Questions at a Helical Interface: Edits to a Minibinder for a YahF/FdrA-like Protein

The target is a YahF/FdrA-like protein from Enterobacteriaceae, and this sequence may be one domain of it: MSIRIVVKKNTYFDSVSLMSISTRANKLDGVEQAFVAMATEMNKGVLKNLGLLTPELEEAKSGDLMIVIKGASEAANDQTLVAIEDLFTHKEQGGSMKRAMPRLPVRRSMFLTATWR
The binder is a minibinder of 67 residues, and its starting sequence is: MDKKKIKRMLLDILEEMIEIIEYIRKNSGDDDDPPPDEDDDDTTEAIIKIIEELLNLFFIFILQILS

The predicted pose of the binder on its target:
Amino acid sequence: MSIRIVVKKNTYFDSVSLMSISTRANKLDGVEQAFVAMATEMNKGVLKNLGLLTPELEEAKSGDLMIVIKGASEAANDQTLVAIEDLFTHKEQGGSMKRAMPRLPVRRSMFLTATWR
Amino acid sequence: MDKKKIKRMLLDILEEMIEIIEYIRKNSGDDDDPPPDEDDDDTTEAIIKIIEELLNLFFIFILQILS
């Protein structure tokens, strides 16, 4: 088992976005535990309860982003980190979605076209 | 049953719940969509925030099961 820690200074994401990324990371192959969160005191407490809190993480400020991965190997952690970075890219772009305004039919159209053609 | 299997099942459920909330926020948070009722807009935002907090607590609970 290898632990990977990344602290991104002055990087903010909302709790739902980070919870989404954390949940998906925990389901990746080779991941025992993953925790992606802002470096608040509450979130550091979570890491402490998991046995993953280090002095490096304790020094992080509340406006910093913590990425903590406990994985099968350093190679697995590298792949997990790449996946996490990709998820962050989608969240940033997704937050600025195009202003295309398909009305109500678009919201329900997937159901009407469930035949996949 | 195996704790790892249970944790995986709970993570799958949580991901689905998060996707639903993200969908609701995207479609409700766009200023281009006219709200159906102003009173419903304020109530909807408050409900979404409560659900977000409950999901966060649920995620923390799932992590505790892993340990």

Where does the binder sit, and what does the target offer there? Most of the target's site is helical. One helical stretch runs from Val16 to Lys27, another from Met42 to Leu50, and Lys91 adds a positive charge. A strand from Glu32 to Phe35 lies alongside. The surface is therefore mixed: Val16, Met19, Met42, Val46, Leu50 and Phe35 are greasy, while Arg24, Lys27 and Lys91 are basic. The binder faces it with two helices. In the first, Leu11 and Ile18 make nonpolar contacts while Asp12, Glu15, Glu19 and Glu22 form salt bridges. In the second, Leu55, Phe59, Ile60 and Leu63 supply mostly greasy contacts. All structures and all effects on binding described here are computed by a prediction model; none has been measured in a laboratory.

1. What happens when three contact residues of the first helix change together? The edits are phenylalanine in place of Leu11, tyrosine in place of Glu19 and threonine in place of Glu22. Leu11 rests against the target's Thr23, Asn26 and Lys27, Glu19 pairs with its Arg24, and Glu22 touches Val16 and pairs with Lys91. The variant is about as likely to bind as the starting design, by the model, so the start stays the best design so far. Phe11 keeps all three neighbors, Tyr19 now meets the target's Met97 and Pro102, and Thr22 only grazes Val16, in a shifted pose. The new nonpolar contacts may offset the two lost salt bridges.

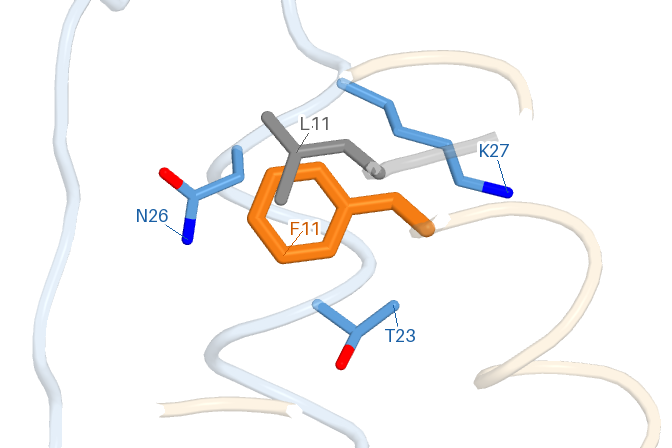
Phenylalanine (orange) in place of Leu11 (gray), with the target's Thr23, Asn26 and Lys27 in blue. The close-ups each come from a single predicted structure, whose polar contacts are dashed; the discussion ignores those that don't recur across predictions.

2. Can the interface tolerate trimming? Here glycine replaces Ile18, aspartate replaces Glu22 and valine replaces Ile60. Ile18 lies on the target's Met19 and Ser20, Glu22 holds Val16 and Lys91, and Ile60 covers Val46. The variant comes out behind in the prediction, and the start remains the best design so far. The model offers no pose reliable enough to read contacts from. All three side chains become smaller, which may cost contact area, but the edits cannot be judged separately.

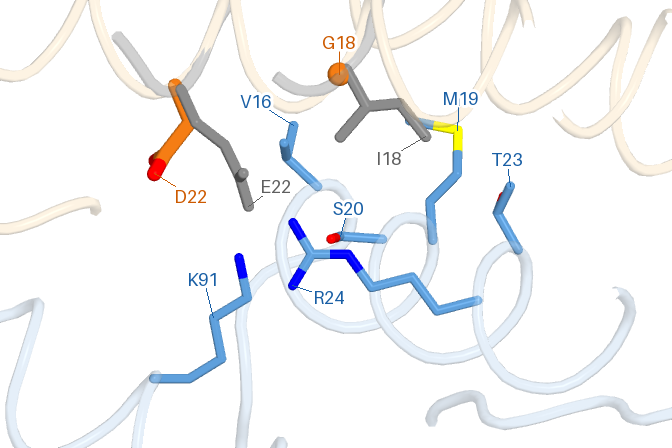
Glycine in place of Ile18 and aspartate in place of Glu22, laid onto the earlier design's pose, with the target's Val16, Met19, Ser20, Thr23, Arg24 and Lys91.

3. What does an aromatic ring do in the middle of the second helix? The single edit is phenylalanine in place of Asn56, a polar residue that makes only slight contact with the target's Met19 and Met42. Predicted affinity is higher, and this variant becomes the best design so far. Phe56 packs against Met19, Phe35, Met42 and Val46, and the pose shifts. A large nonpolar side chain probably suits this greasy pocket better than a polar amide.

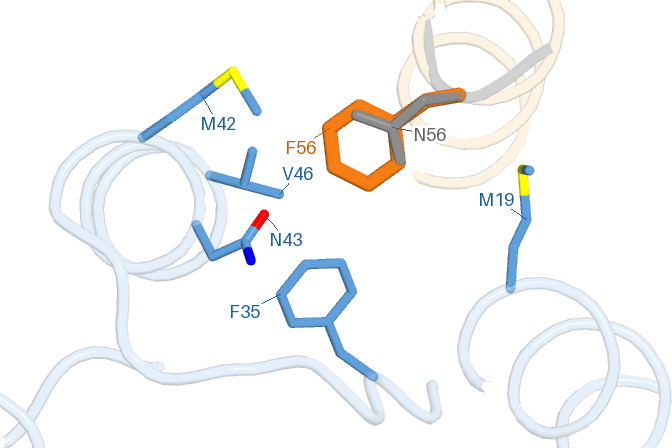
Phenylalanine in place of Asn56, with the old binder laid onto the new pose and the target's Met19, Phe35, Met42, Asn43 and Val46.

4. Does a charge matter near the end of the first helix, away from the target? Glutamate takes the place of Asn27, which has no steady contact with the target. The model sees no real difference in binding, and the best design so far is unchanged. Glu27 also finds no steady partner, although the pose shifts. With no contact before or after, a neutral result is unsurprising.

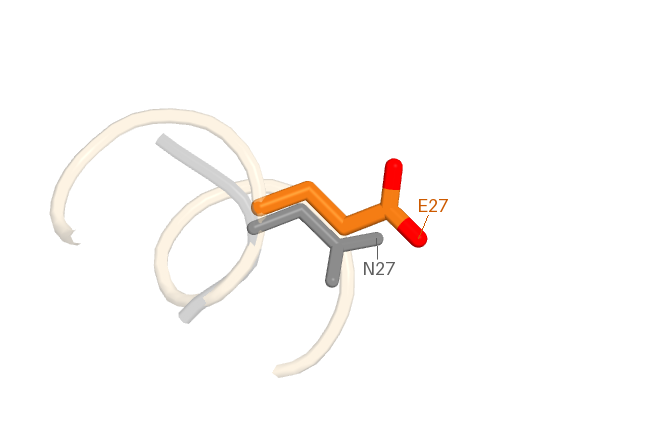
Glutamate in place of Asn27, with the old binder laid onto the new pose and no target residue close enough to be drawn.

5. Does that edit behave differently with a companion? This variant puts tyrosine in place of Glu16 and again glutamate in place of Asn27. Neither original residue has a steady target contact. Predicted binding is level with the best design so far, which is kept. Tyr16 and Glu27 both remain without steady contacts, so these positions seem to lie outside the working interface.

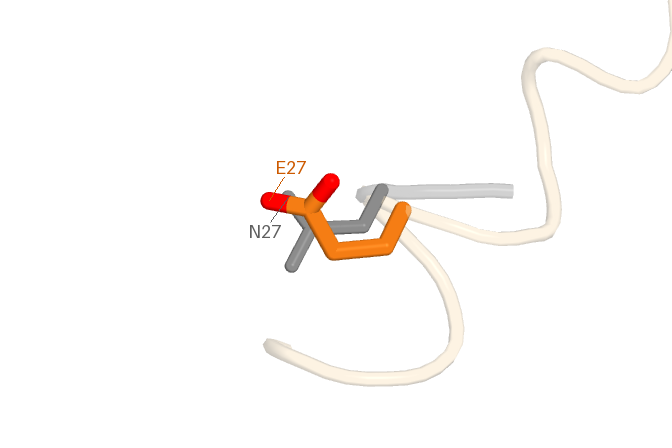
Glutamate in place of Asn27, with the old binder laid onto the new pose and no target residue close enough to be drawn.

6. Can position 11 carry a charge? The edits are aspartate in place of Leu11, asparagine in place of Asp41 and methionine in place of Ile50. Only Leu11 has steady target contacts, with Thr23, Asn26 and Lys27. The variant is predicted to diminish binding severely, and the best design so far stands. No trustworthy pose remains to show what the new residues do. Replacing a greasy contact with a short, charged side chain is a plausible cause, but the other two edits cannot be excluded.

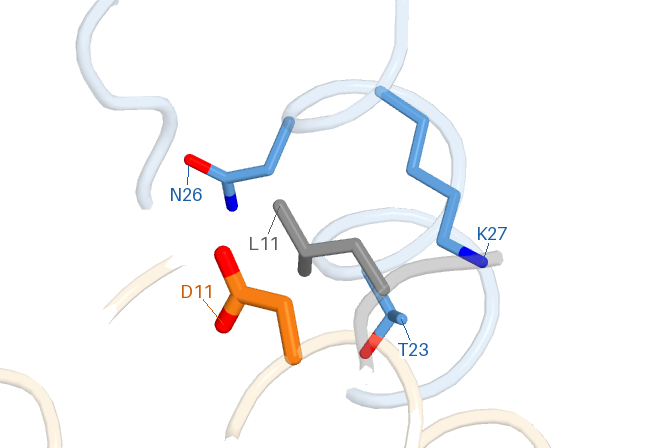
Aspartate in place of Leu11, with the target's Thr23, Asn26 and Lys27.

7. Is a shorter acid enough for the target's Arg24, and can the far end of the second helix do more? Aspartate replaces Glu19, lysine replaces Arg25 and leucine replaces Gln64. Glu19 has a salt bridge with Arg24, Arg25 has no steady contact, and Gln64 lightly touches Asn49 and Leu50. The model gives a predicted gain, and all three edits are carried forward in the new best design so far. Asp19 keeps the salt bridge, Lys25 brushes Val16, and Leu64 packs fully on Asn49 and Leu50 as the pose shifts. The added nonpolar contact of Leu64 may help, though the edits came together and none can claim the gain.

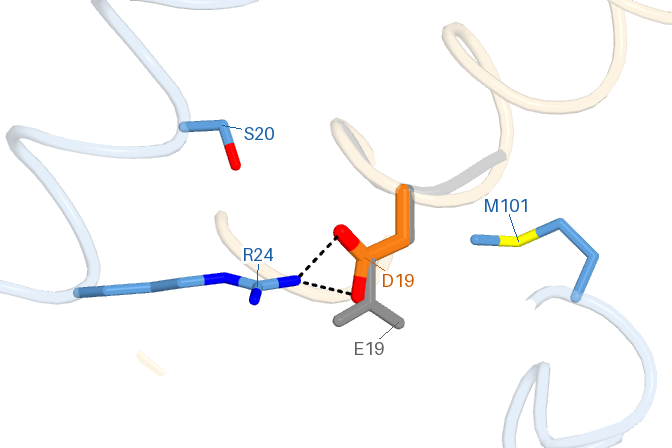
Aspartate in place of Glu19, with the old binder laid onto the new pose and the target's Ser20, Arg24 and Met101.

8. Must position 59 be aromatic? Methionine alone takes the place of Phe59, which packs on the target's Met19, Ser22 and Phe35. This variant is more likely to bind, by the model, and becomes the best design so far. Met59 meets the same three residues, while the pose shifts and Leu11 loses its contact with Thr23. The contacts do not explain the gain; methionine's flexibility may let it fit better.

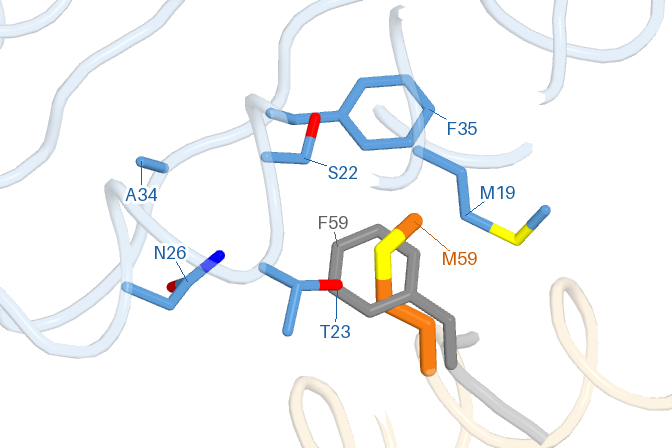
Methionine in place of Phe59, with the target's Met19, Ser22, Thr23, Asn26, Ala34 and Phe35.

9. Can a longer polar side chain at the binder's last residue help? Glutamine replaces Ser67, alongside glutamate in place of Ile13 and glutamate in place of Asn27. Ser67 packs on the target's Gln33; the other two have no steady contact. The prediction shows no clear change, so the best design so far holds. Gln67 forms a hydrogen bond with Gln33, but Phe56 loses its contact with Val46. One may balance the other, while Glu13 and Glu27 still touch nothing steadily.

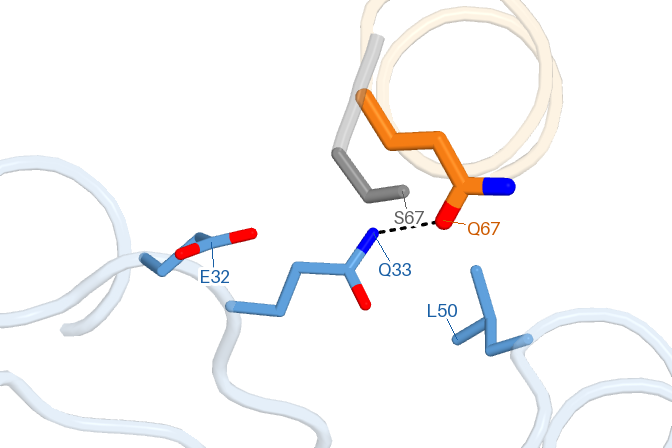
Glutamine in place of Ser67, with the target's Glu32, Gln33 and Leu50.

10. What if the charge facing Lys91 is reversed? Arginine replaces Glu22, tryptophan replaces Tyr23 and methionine replaces Ile60. Glu22 touches Val16 and pairs with Lys91, Tyr23 has no steady contact, and Ile60 packs on Phe35 and Val46. There is a large predicted loss, and the best design so far is retained. Arg22 lies against Val16 and Lys91, Trp23 gains Met101, and Met60 keeps Val46 but not Phe35. Elsewhere Leu11 regains Thr23 and Met59 loses Ser22. Placing positive beside positive is a likely contributor, though not an isolated one.

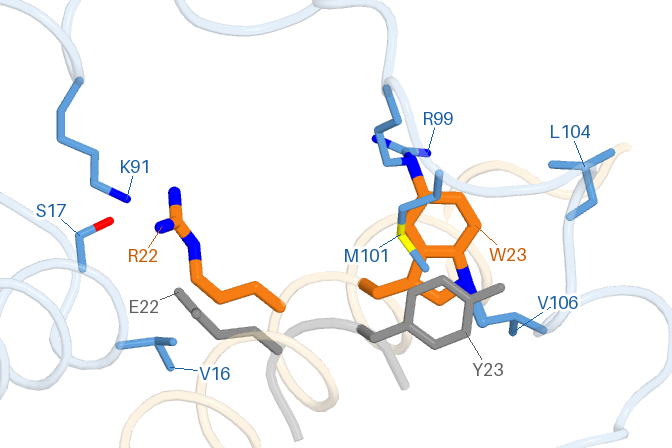
Arginine in place of Glu22 and tryptophan in place of Tyr23, with the target's Val16, Ser17, Lys91, Arg99, Met101, Leu104 and Val106.

11. Does it matter which basic residue sits at position 7? Arginine replaces Lys7, and glutamate replaces Asn27. The side chain of Lys7 hydrogen-bonds to the target's backbone at Glu32; Asn27 has no steady contact. The variant comes out ahead in the prediction and becomes the best design so far, with both edits kept. Arg7 hydrogen-bonds to the backbone of both Asn26 and Glu32 and also to the Asn26 side chain. Arginine can form more hydrogen bonds than lysine, which may explain the gain. Glu27 still touches nothing steadily, and alone it was neutral on an earlier design.

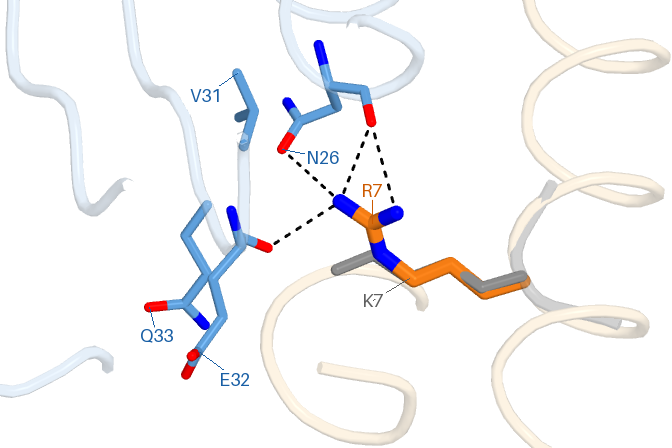
Arginine in place of Lys7, with the target's Asn26, Val31, Glu32 and Gln33.

12. How much bulk does position 63 need? Valine alone replaces Leu63, which packs on the target's Leu50 while its own backbone hydrogen-bonds to Gln33. Predicted affinity is lower, and the best design so far keeps its leucine. Val63 retains the backbone hydrogen bond and packs on both Gln33 and Leu50. The listed contacts therefore show no loss; the smaller side chain may simply fill the space less well.

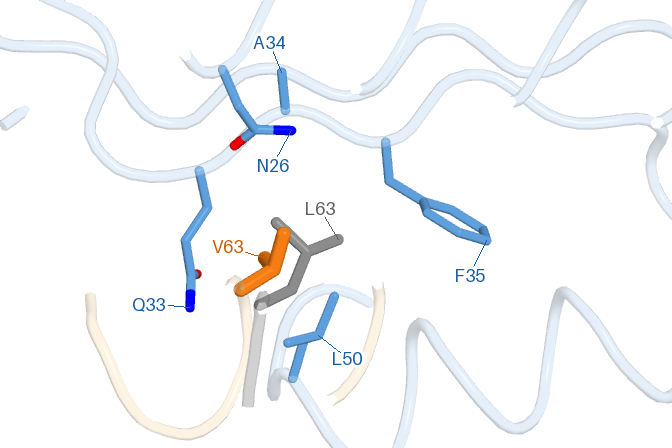
Valine in place of Leu63, with the target's Asn26, Gln33, Ala34, Phe35 and Leu50.

13. Would a short polar residue serve at position 7? Asparagine alone replaces Arg7, with its hydrogen bonds to Asn26 and to the backbone of Asn26 and Glu32. The variant is much less likely to bind, by the model, and is not carried forward. Asn7 has no steady target contact, and two others disappear: Met59 with Ser22, and Ser67 with Gln33. Asparagine is shorter and uncharged, so it probably cannot replace arginine's reach.

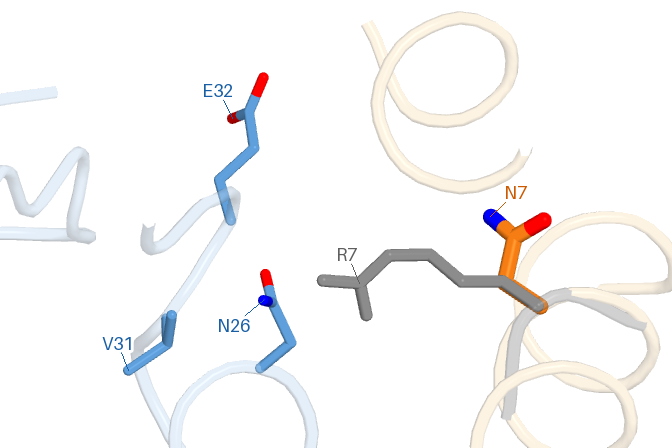
Asparagine in place of Arg7, with the target's Asn26, Val31 and Glu32.

14. Can bulk replace charge along the first helix? Tyrosine replaces Leu11, tyrosine replaces Asp12 and leucine replaces Glu15. Leu11 packs on Asn26 and Lys27, Asp12 pairs with Lys27, and Glu15 pairs with both Arg24 and Lys27. Binding is predicted to fall sharply, and the best design so far remains. Tyr11 reaches Thr23, Asn26 and Lys27, Tyr12 hardly meets Lys27, and Leu15 lies on Thr23 and Arg24. Arg7 loses its hydrogen bond to the Asn26 side chain, and Arg8 loses Lys27. Removing two acids that face basic residues probably hurts, although Tyr11 may share the blame.

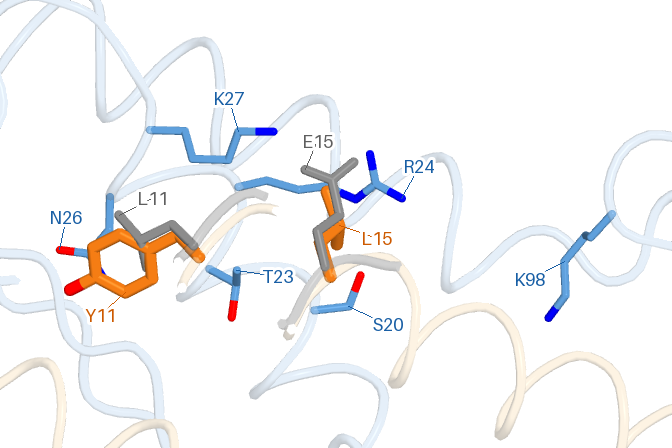
Leucine in place of Glu15 and tyrosine in place of Leu11, with the target's Ser20, Thr23, Arg24, Asn26, Lys27 and Lys98.

15. Is lysine any easier to accommodate at position 22? Lysine replaces Glu22 and glutamine replaces Ser67. Glu22 touches Val16 and pairs with Lys91; Ser67 packs on Gln33. The model predicts a loss, leaving the best design so far in place. Lys22 still packs on Val16 but now sits near the like charge of Arg24, and Gln67 makes only slight contact with Gln33. The pose shifts, Leu11 gains Thr23, and Arg7 loses its hydrogen bond to the Asn26 backbone. Charge repulsion is a reasonable suspect, but the edits are not separated.

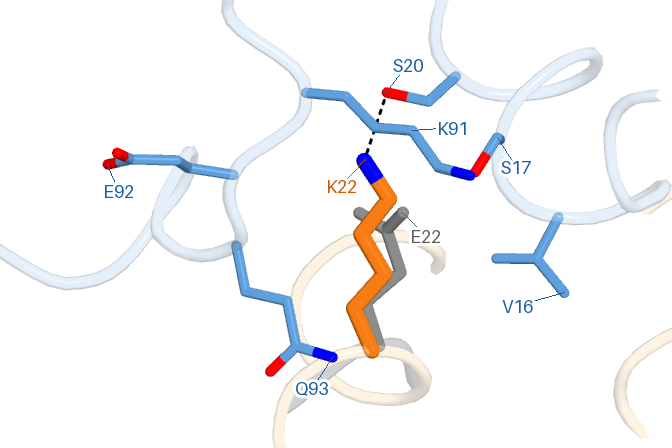
Lysine in place of Glu22, with the target's Val16, Ser17, Ser20, Lys91, Glu92 and Gln93.

16. Does the start of the second helix influence binding? Alanine replaces Thr43, which has no steady target contact. Predicted affinity barely moves, and the best design so far is unchanged. Ala43 is equally without contact, while Ser67 gains a hydrogen bond to Gln33 that brings no clear benefit. The position appears to lie away from the interface.

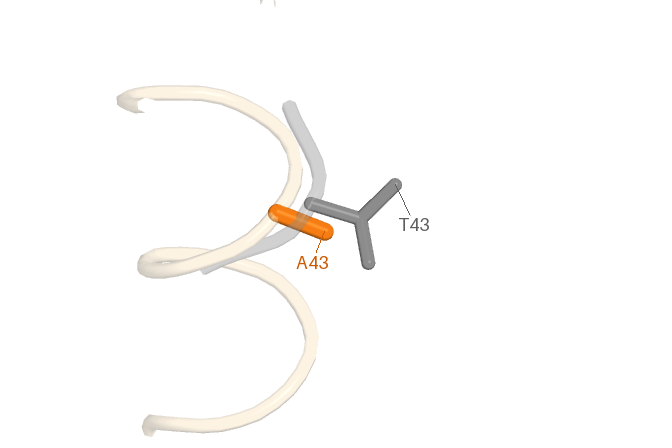
Alanine in place of Thr43, with no target residue close enough to be drawn.

17. And the loop between the helices? Glutamate replaces Asp30, another residue without a steady target contact. The two designs are predicted to bind about equally well, so Asp30 stays. Glu30 makes no steady contact either, and it keeps the same negative charge, which fits the neutral result.

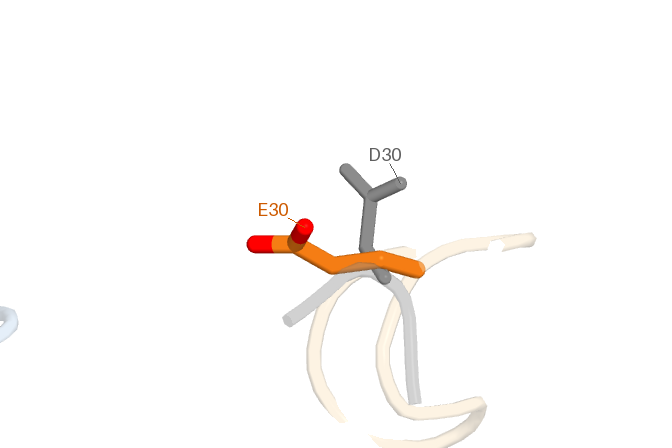
Glutamate in place of Asp30, with no target residue close enough to be drawn.

Which design leads overall? It is the variant that brought in Arg7 and Glu27, on top of Asp19, Lys25, Phe56, Met59 and Leu64. Its predicted binding is far better than the start's, and its modelled interface is confident. Its sequence is: MDKKKIRRMLLDILEEMIDIIEYIKKESGDDDDPPPDEDDDDTTEAIIKIIEELLFLFMIFILLILS

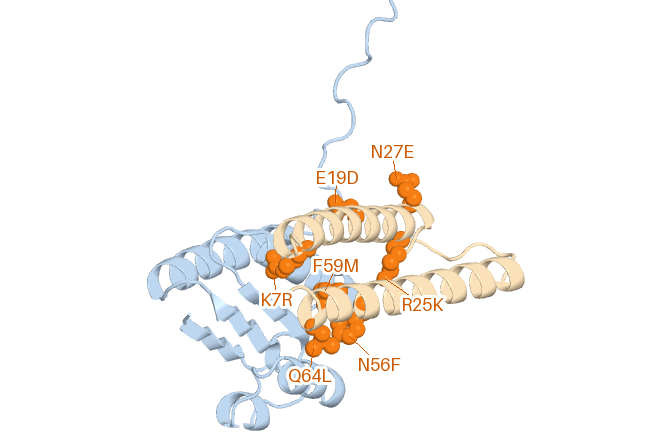
The whole final complex, with the target in pale blue, the binder in pale orange and the side chains that differ from the start as orange spheres.

What does this target want from a binder? The predictions favor a first helix with arginine at position 7, hydrogen-bonding around Asn26 and Glu32; asparagine there, tested alone, is strongly disfavored. They favor leucine at 11, with doubt, since its replacements always came with other edits: phenylalanine was neutral, aspartate and tyrosine fared badly. Acids at 12, 15, 19 and 22 suit the basic Arg24, Lys27 and Lys91. Aspartate serves at 19, and a positive charge at 22 is best avoided, as both variants carrying one lost ground.

On the second helix, the predictions favor nonpolar side chains against the greasy surface: phenylalanine at 56, methionine at 59 and leucine at 63, each supported by a single-edit comparison. Leucine at 64 and isoleucine at 18 and 60 also look suitable, on evidence from combined edits. Positions 16, 27, 30 and 43 make no steady contact and appear tolerant of the changes tried, so they offer little leverage on predicted binding.